# Mutating a nanobody against a bacterial abasic site processing protein

Target, a bacterial abasic site processing protein: MCGRYSFAPDLKIVNEHYDISVNDDDLTPNYNCAPSQLLPVITNDKSISFNFFRWGLIPFWAKDISIGNKLINARSETILEKPSFRNAFRQRRCLVPADAFYEWKQEVKEKIPYRIFLKNQNIFSMAGIWEKCKLPNGETIFSFAIITTQPNTLMTKIHNRMPVILDKKGEDLWINNTDEKELTNLLKPFPAEQMTAYRISNLVNSPRNNSPKIIEPIADNSLFN

Starting nanobody, numbered sequentially along the chain: QVQLQESGGGLVQAGGSLRLSCAASGRTSDIILMAWFRQTPGKEREFVAAIEWNRGRTLYADSVKGRLTISRGNAKNTVSLQMNVLKPDDTAVYYCAAGSGPHILSKPYWGQGTQVTVSS

Co-folded model of the target and the binder:
């Protein structure tokens, strides 16, 4: 399950990668993107900037936002079978920008956090789906979920799931293509040899921490592991 | 195996500058991160600065931000730490560290350290 990531890039890199214009007021560095936050996404409609959606998908039929706490991920293997996800997969897709994601490796007495990122690429997109819900109080909520898949050979050493990560061609297809078979073919694990990870401190555990200290490598005997 | 050799330590007056260098040799193709740490007697090693090898992203401890600069050296597989406006509190043994591995980083490689002493 992907429950945390970071998006704290240089704005020049963001604008070049997505071919959009974003200014400093639109993006604040976030070293600890967490569920329930309003986070930048690029939707499959025509947009000249990022949209900020709540992480945790709220189905259109929901009576309140609490169901979103359970719907932060959509499993690629069942996404077309789940009522909460299947129409969004077909009609409401988004890119979820990140510069790394976090996962905790379960050890005997503790969970060890790792920062996982692409070796040769500053930012990447995770595949997402989104939803618009009008609540009974009249409030309209836009929300998203991150699609997950089976782990590659790097991720099997850390966790049993990973986010779907798209390359540049995959980003374009995910946003612009409507062919269900081609979209489903994008939901594969990203190549392990293009990814890497290192151990970080437990500062990441509290979602209230948003500091570059989160991504500092640890100096003990397990440094870079 | 990766071997790391630091150089450039020494004695300097407060407000002065030093440049540390770290050269990596051996099996360097899998280096993904290089870092500087420092240690004073009786304390744990303290993070100073890091550079992501291919992405170029740099990171600094708050105590050194704006005074120290990590960069790739001119020679392949070399990093430098430019240290400006040095304070007596910067006195420590400075260690170069490298994270290397095809996937999850193996246990880090360390240099032997170089002493930096800042006189008041």
């Amino acid at each position: 399950m992907c429950g945390r990531y970071s998006f704290a890039p240089d704005l020049k890199i963001v604008n070049e990668h997505y071919d959009i214009s974003v200014n400093d007021d639109d993006l604040t560095p976030n070293y600890n993107c967490a569920p329930s936050q309003l986070l930048p996404v690029i939707t499959n409609d025509k947009s000249i900037s990022f949209n900020f959606f709540r992480w945790g998908l709220i189905p259109f039929w929901a009576k309140d936002i609490s169901i979103g706490n359970k719907l932060i991920n959509a499993r690629s293997e069942t996404i077309l079978e789940k009522p909460s996800f299947r129409n969004a997969f077909r009609q409401r897709r988004c890119l979820v920008p990140a510069d790394a994601f976090y996962e905790w490796k379960q050890e005997v007495k503790e969970k060890i956090p790792y920062r996982i990122f692409l070796k040769n690429q500053n930012i990447f997109s995770m595949a997402g789906i989104w939803e618009k819900c009008k609540l009974p109080n009249g409030e309209t909520i836009f929300s998203f979920a991150i699609i997950t898949t089976q782990p590659n050979t790097l991720m099997t050493k850390i966790h049993n799931r990973m986010p779907v990560i798209l390359d540049k061609k995959g980003e374009d297809l995910w946003i612009n293509n409507t062919d269900e078979k081609e979209l489903t073919n994008l939901l594969k694990p990203f190549p392990a040899e293009q990814m890497t990870a290192y151990r970080i401190s437990n500062l990441v555990n509290s979602p209230r921490n948003n500091s570059p200290k989160i991504i500092e490598p640890i100096a003990d005997n397990s440094l870079f592991n | 195996q990766v071997q790391l050799q630091e150089s450039g330590g020494g004695l300097v007056q407060a407000g002065g500058s030093l440049r540390l260098s770290c050269a990596a040799s051996g099996r360097t193709s899998d280096i993904i991160l290089m870092a500087w740490f420092r240690q004073t007697p009786g304390k744990e090693r303290e993070f100073v600065a890091a550079i992501e090898w291919n992405r170029g992203r740099t990171l600094y401890a708050d105590s050194v931000k704006g005074r120290l600069t990590i960069s790739r050296g001119n020679a392949k597989n070399t990093v430098s730490l430019q240290m400006n406006v040095l304070k007596p509190d910067d006195t420590a043994v400075y260690y170069c560290a490298a994270g290397s591995g095809p996937h999850i980083l193996s246990k880090p490689y360390w240099g032997q350290g170089t002493q930096v002493t800042v006189s008041s």

All structures and binding effects described here are predicted by computation, not measured.

## Round 1: N54D

N54D, in the binder's CDR2, ranks lower than the starting design. The asparagine hydrogen-bonds to N120 in a target loop, whereas the aspartate variant cannot be placed reliably. Aspartate keeps the shape but adds a charge and gives up the amide's ability to donate a hydrogen bond, either of which could matter.

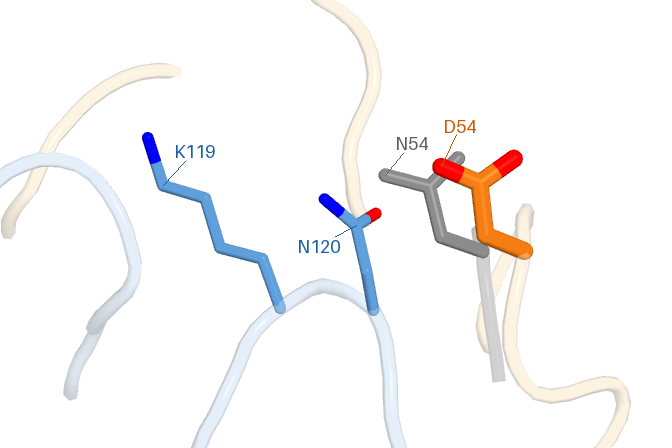
N54D near target K119 and N120, with the old side chain gray, the new one orange and target residues blue. Dashes in these pictures mark polar contacts in a single prediction; only those that persist from model to model count as bonds in the text.

## Round 2: L105R

L105R, in CDR3, makes a poorer predicted binder. The leucine rests on the target strand at A197 and Y198. With arginine the pose shifts, and the new side chain lies against the target's K105, a like charge. Binder H103 also leaves target L154. Trading a nonpolar contact for repulsion probably contributes.

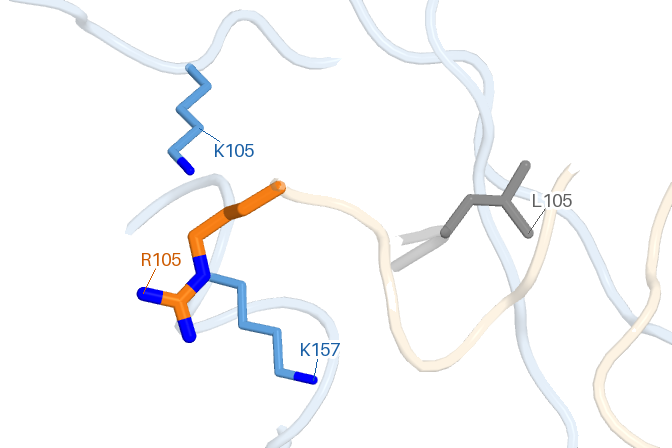
L105R with target K105 and K157, the old binder superimposed on the new pose.

## Round 3: A35R

Predicted affinity is much lower with A35R. This CDR1 alanine has no steady target contact, and the variant yields no dependable complex. A long, charged side chain may simply not fit here.

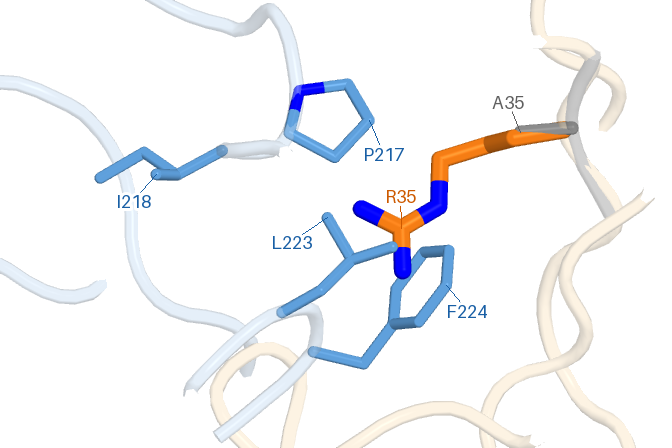
A35R laid onto the earlier pose, with target P217, I218, L223 and F224.

## Round 4: P102R

The calculation strongly disfavors P102R, in CDR3. The proline only grazes target K119 and M195, and with arginine the binding mode becomes uncertain. Such light contacts explain little, though added bulk or positive charge could be responsible.

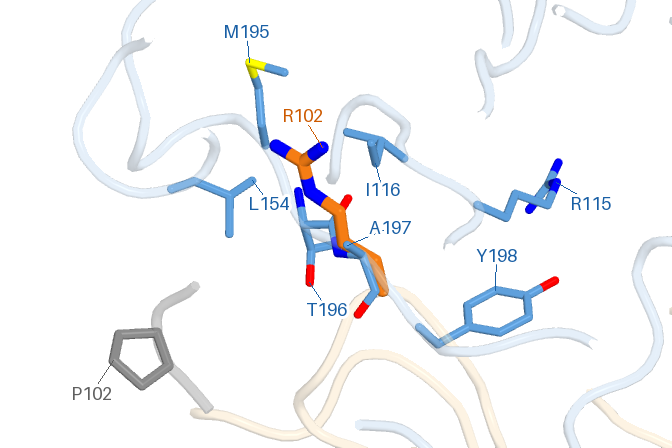
P102R laid onto the earlier pose, with target residues including R115, L154 and M195 to Y198.

## Round 5: I104V

I104V, also in CDR3, is predicted to diminish binding. The isoleucine sits against L154, K157 and I158 on a target helix. In a shifted pose, valine instead meets target Y198 and forms a backbone hydrogen bond with A197. Binder P102 and H103 take up helix contacts, while F37 loses target I218 and L105 loses Y198. The rearrangement apparently costs more than it returns.

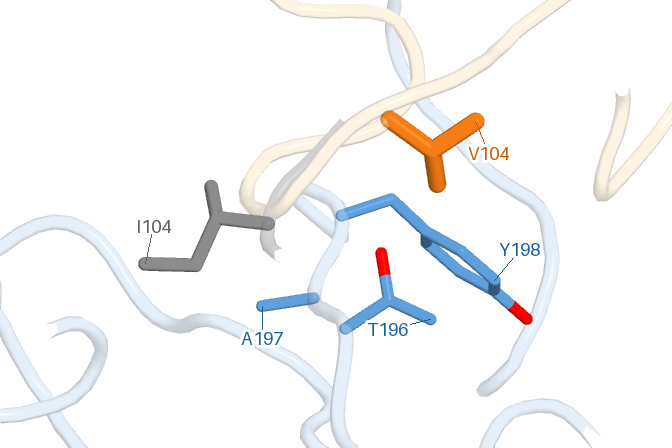
I104V with target T196, A197 and Y198, the old binder superimposed on the new pose.

## Round 6: A98S

A98S, at the base of CDR3, ranks higher and becomes the baseline. Neither side chain steadily touches the target, and binder I32 loses its contact with target T196. The contacts do not explain the gain.

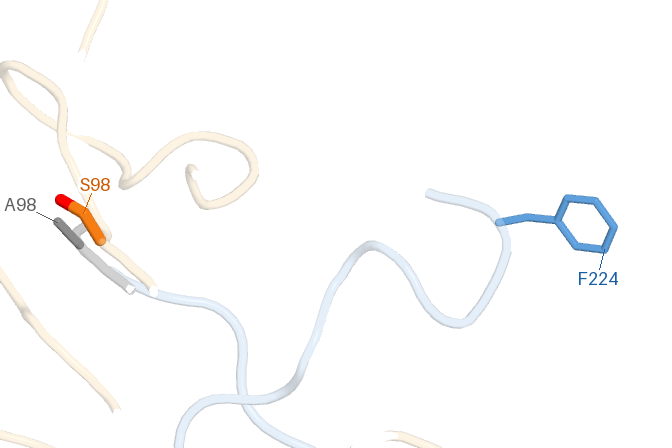
A98S with target F224.

## Round 7: L105F

With L105F, the nanobody is a much poorer predicted binder. In the baseline, the leucine touches target Y198 and pairs its backbone with A197. Phenylalanine lies instead on target P217 and A219, and binder R55 loses its hydrogen bond to the backbone of target L118. Like arginine, the ring may be too large for leucine's place.

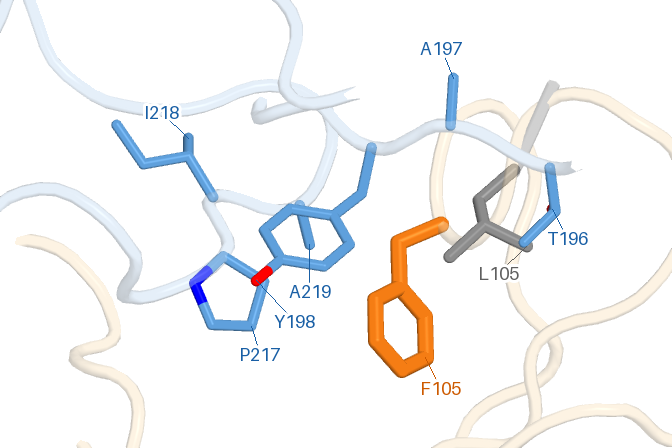
L105F with target T196 to Y198 and P217 to A219.

## Round 8: G99Y

G99Y, in CDR3, is predicted to boost binding greatly, and it joins A98S in the baseline. Glycine makes no steady contact. Tyrosine lies against P217 and I218 in a target loop and hydrogen-bonds to the I218 backbone, a natural use for a nonpolar ring with a polar tip.

The pose shifts as well. Binder I32 regains target T196 and L33 reaches Y198, R55 exchanges a backbone hydrogen bond at target L118 for one at N122, and L105 leaves A197 and Y198. The new loop anchor plausibly outweighs the losses.

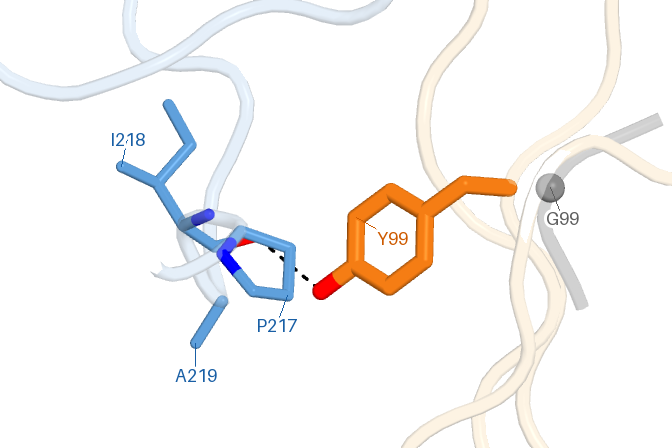
G99Y with target P217, I218 and A219.

## Round 9: Y99F

Y99F ranks far lower. It removes only the hydroxyl that bonds to the backbone of target I218, yet the model no longer settles on a pose. The ring alone seems insufficient, which points to that hydrogen bond as central to tyrosine's advantage.

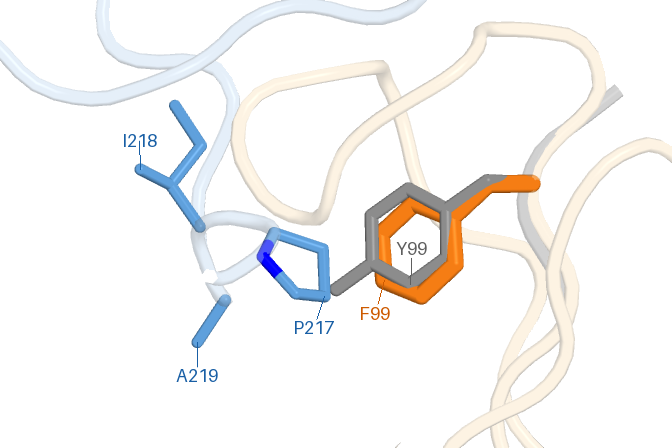
Y99F laid onto the earlier pose, with target P217, I218 and A219.

## Round 10: R55Q

R55Q, in CDR2, leaves predicted affinity about the same, so arginine stays. It lies along target F117, K119, Q121 and N122 and bonds to the backbones of target D99, Q121 and N122, but sits near the like-charged R115. Glutamine keeps the F117 and N122 contacts and bonds to the L118 and K119 backbones. New hydrogen bonds and relief from repulsion may offset what is lost.

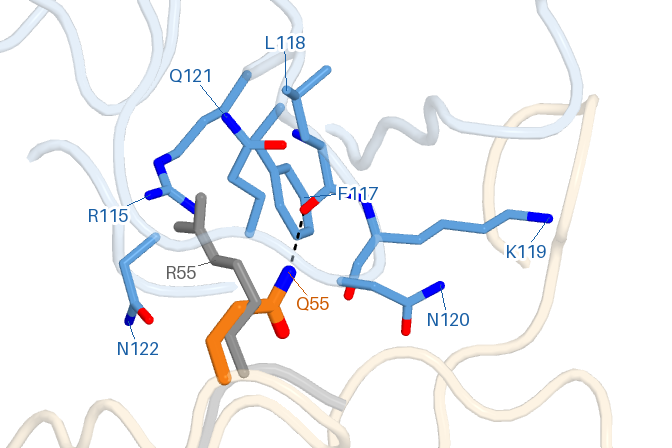
R55Q with target R115 and F117 to N122.

## Round 11: I104G

The calculation favors I104G, which is carried into the baseline. The isoleucine, by now resting on target Y114, I158 and A197, gives way to a glycine whose backbone hydrogen-bonds with T196 and A197. Binder L105 takes up the target helix at K157 and I158, and F37 regains I218, although Y99 loses its packing there.

Valine also bonded to A197, in an earlier baseline, and ranked lower, so that bond alone is not the explanation. Glycine's flexibility may let CDR3 meet the strand while L105 covers the helix.

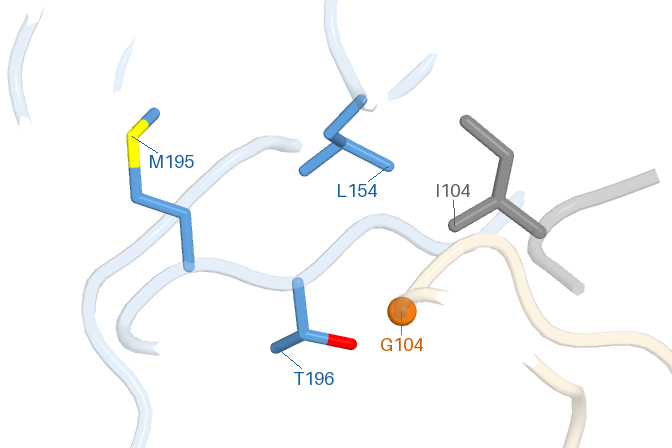
I104G with target L154, M195 and T196, the old binder superimposed on the new pose.

## Round 12: L33E

L33E, in CDR1, is predicted to diminish binding sharply. Leucine nestles against target Y198 and P217, while the glutamate variant has no well-defined pose. Burying a carboxylate against those largely nonpolar surfaces is probably costly.

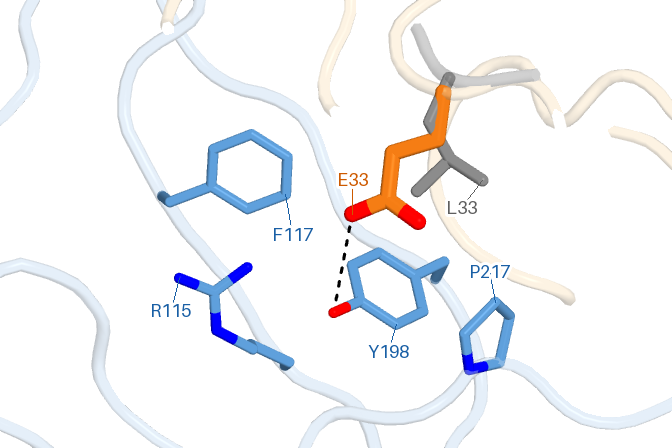
L33E with target R115, F117, Y198 and P217.

## Round 13: P102D

P102D ranks level with the baseline and is not kept. Proline just brushes target K157. Aspartate makes no steady contact, although the backbone of binder H103 gains a hydrogen bond to K157. Proline thus seems dispensable here, and the earlier penalty may belong to arginine itself.

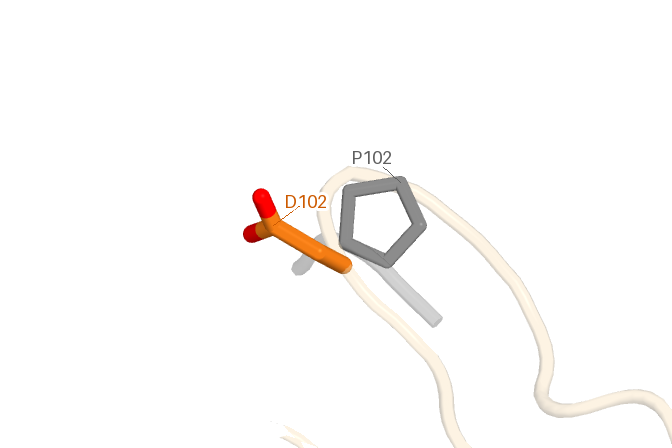
P102D, with no target residue near enough to draw.

## Round 14: E52Y

Predicted affinity barely moves with E52Y, in CDR2, and the baseline stands. Glutamate forms a salt bridge with target R115. Tyrosine instead lies against target F117 and Y198 and hydrogen-bonds to the latter. Binder N54 gains a bond to the backbone of target K119, while R55 lets go of target F117 and D99. Aromatic packing appears to be a roughly even trade for the charge pair.

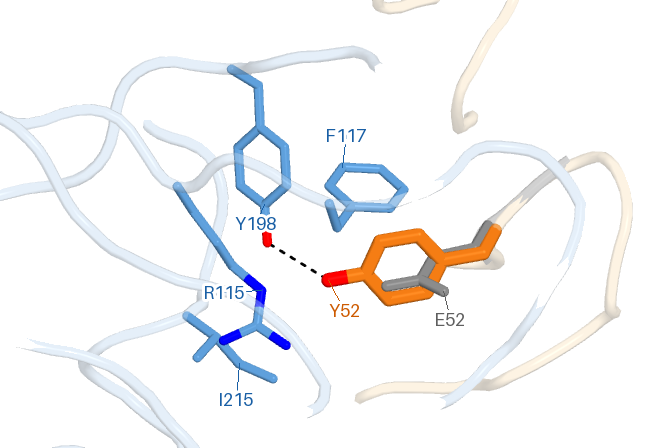
E52Y with target R115, F117, Y198 and I215.

## Round 15: R57L

The calculation is essentially indifferent to R57L, in CDR2, so it is not adopted. Arginine forms a salt bridge with target D99 but also approaches the positive R115. Leucine only skims R115 and I215, and binder L59 loses target P212 and E216. Arginine's attraction and repulsion may largely cancel.

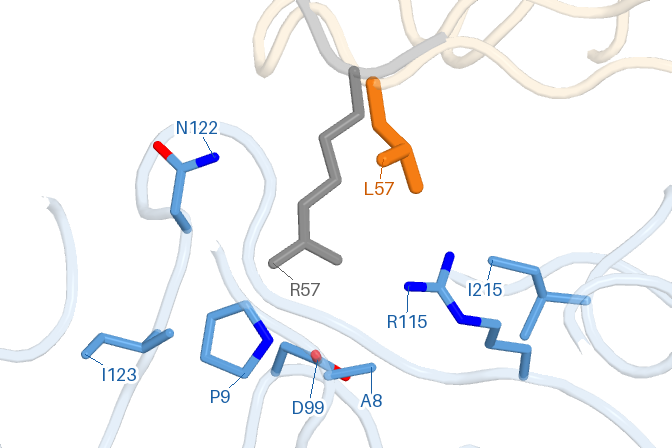
R57L with target residues including D99, R115 and I215.

## Round 16: L33D

L33D gives a far poorer predicted binder. Leucine's contacts with target Y198 and P217 give way to an unresolved binding mode. Both acids fare badly here, suggesting that the trouble is charge on a nonpolar patch, whatever the side chain's length.

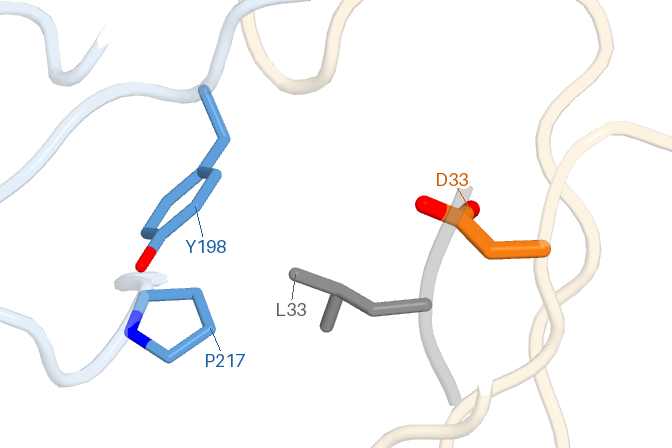
L33D with target Y198 and P217.

## What the target wants

The best design carries A98S, G99Y and I104G. It ranks far higher than the start, and its interface is predicted with confidence.

Final nanobody: QVQLQESGGGLVQAGGSLRLSCAASGRTSDIILMAWFRQTPGKEREFVAAIEWNRGRTLYADSVKGRLTISRGNAKNTVSLQMNVLKPDDTAVYYCASYSGPHGLSKPYWGQGTQVTVSS

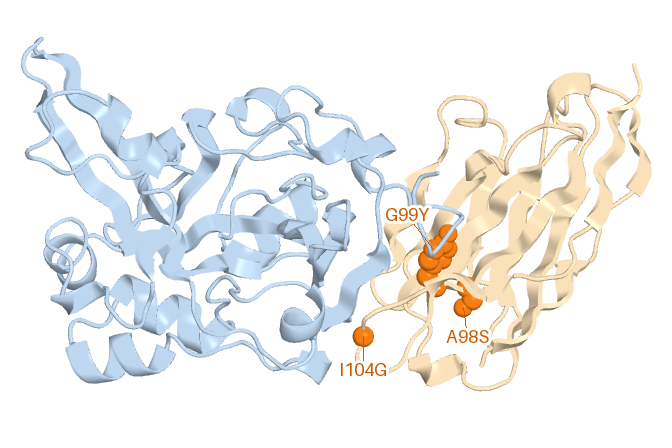
The final complex, with the target pale blue, the binder pale orange and side chains that differ from the start as orange spheres.

The predictions favor nonpolar cover over target Y198 and the P217 to A219 loop, supplied by binder L33 and framework residues F37, F47 and W110, of which only L33 was varied. Binder position 99 wants tyrosine, whose hydroxyl appears to anchor the I218 backbone. In that setting, glycine is favored at 104, where its backbone meets the target strand at T196 and A197, with L105 against the K157 and I158 helix. Serine is preferred to alanine at 98, for reasons the contacts do not show.

CDR2 is more forgiving. Tyrosine at 52, glutamine at 55 and leucine at 57 are each tolerated singly, so neither salt bridge looks essential by itself, but asparagine is preferred to aspartate at 54. The calculation disfavors acids at binder position 33, arginine at 35, 102 or 105, phenylalanine at 99 or 105, and valine at 104, each in the baseline where it was tried.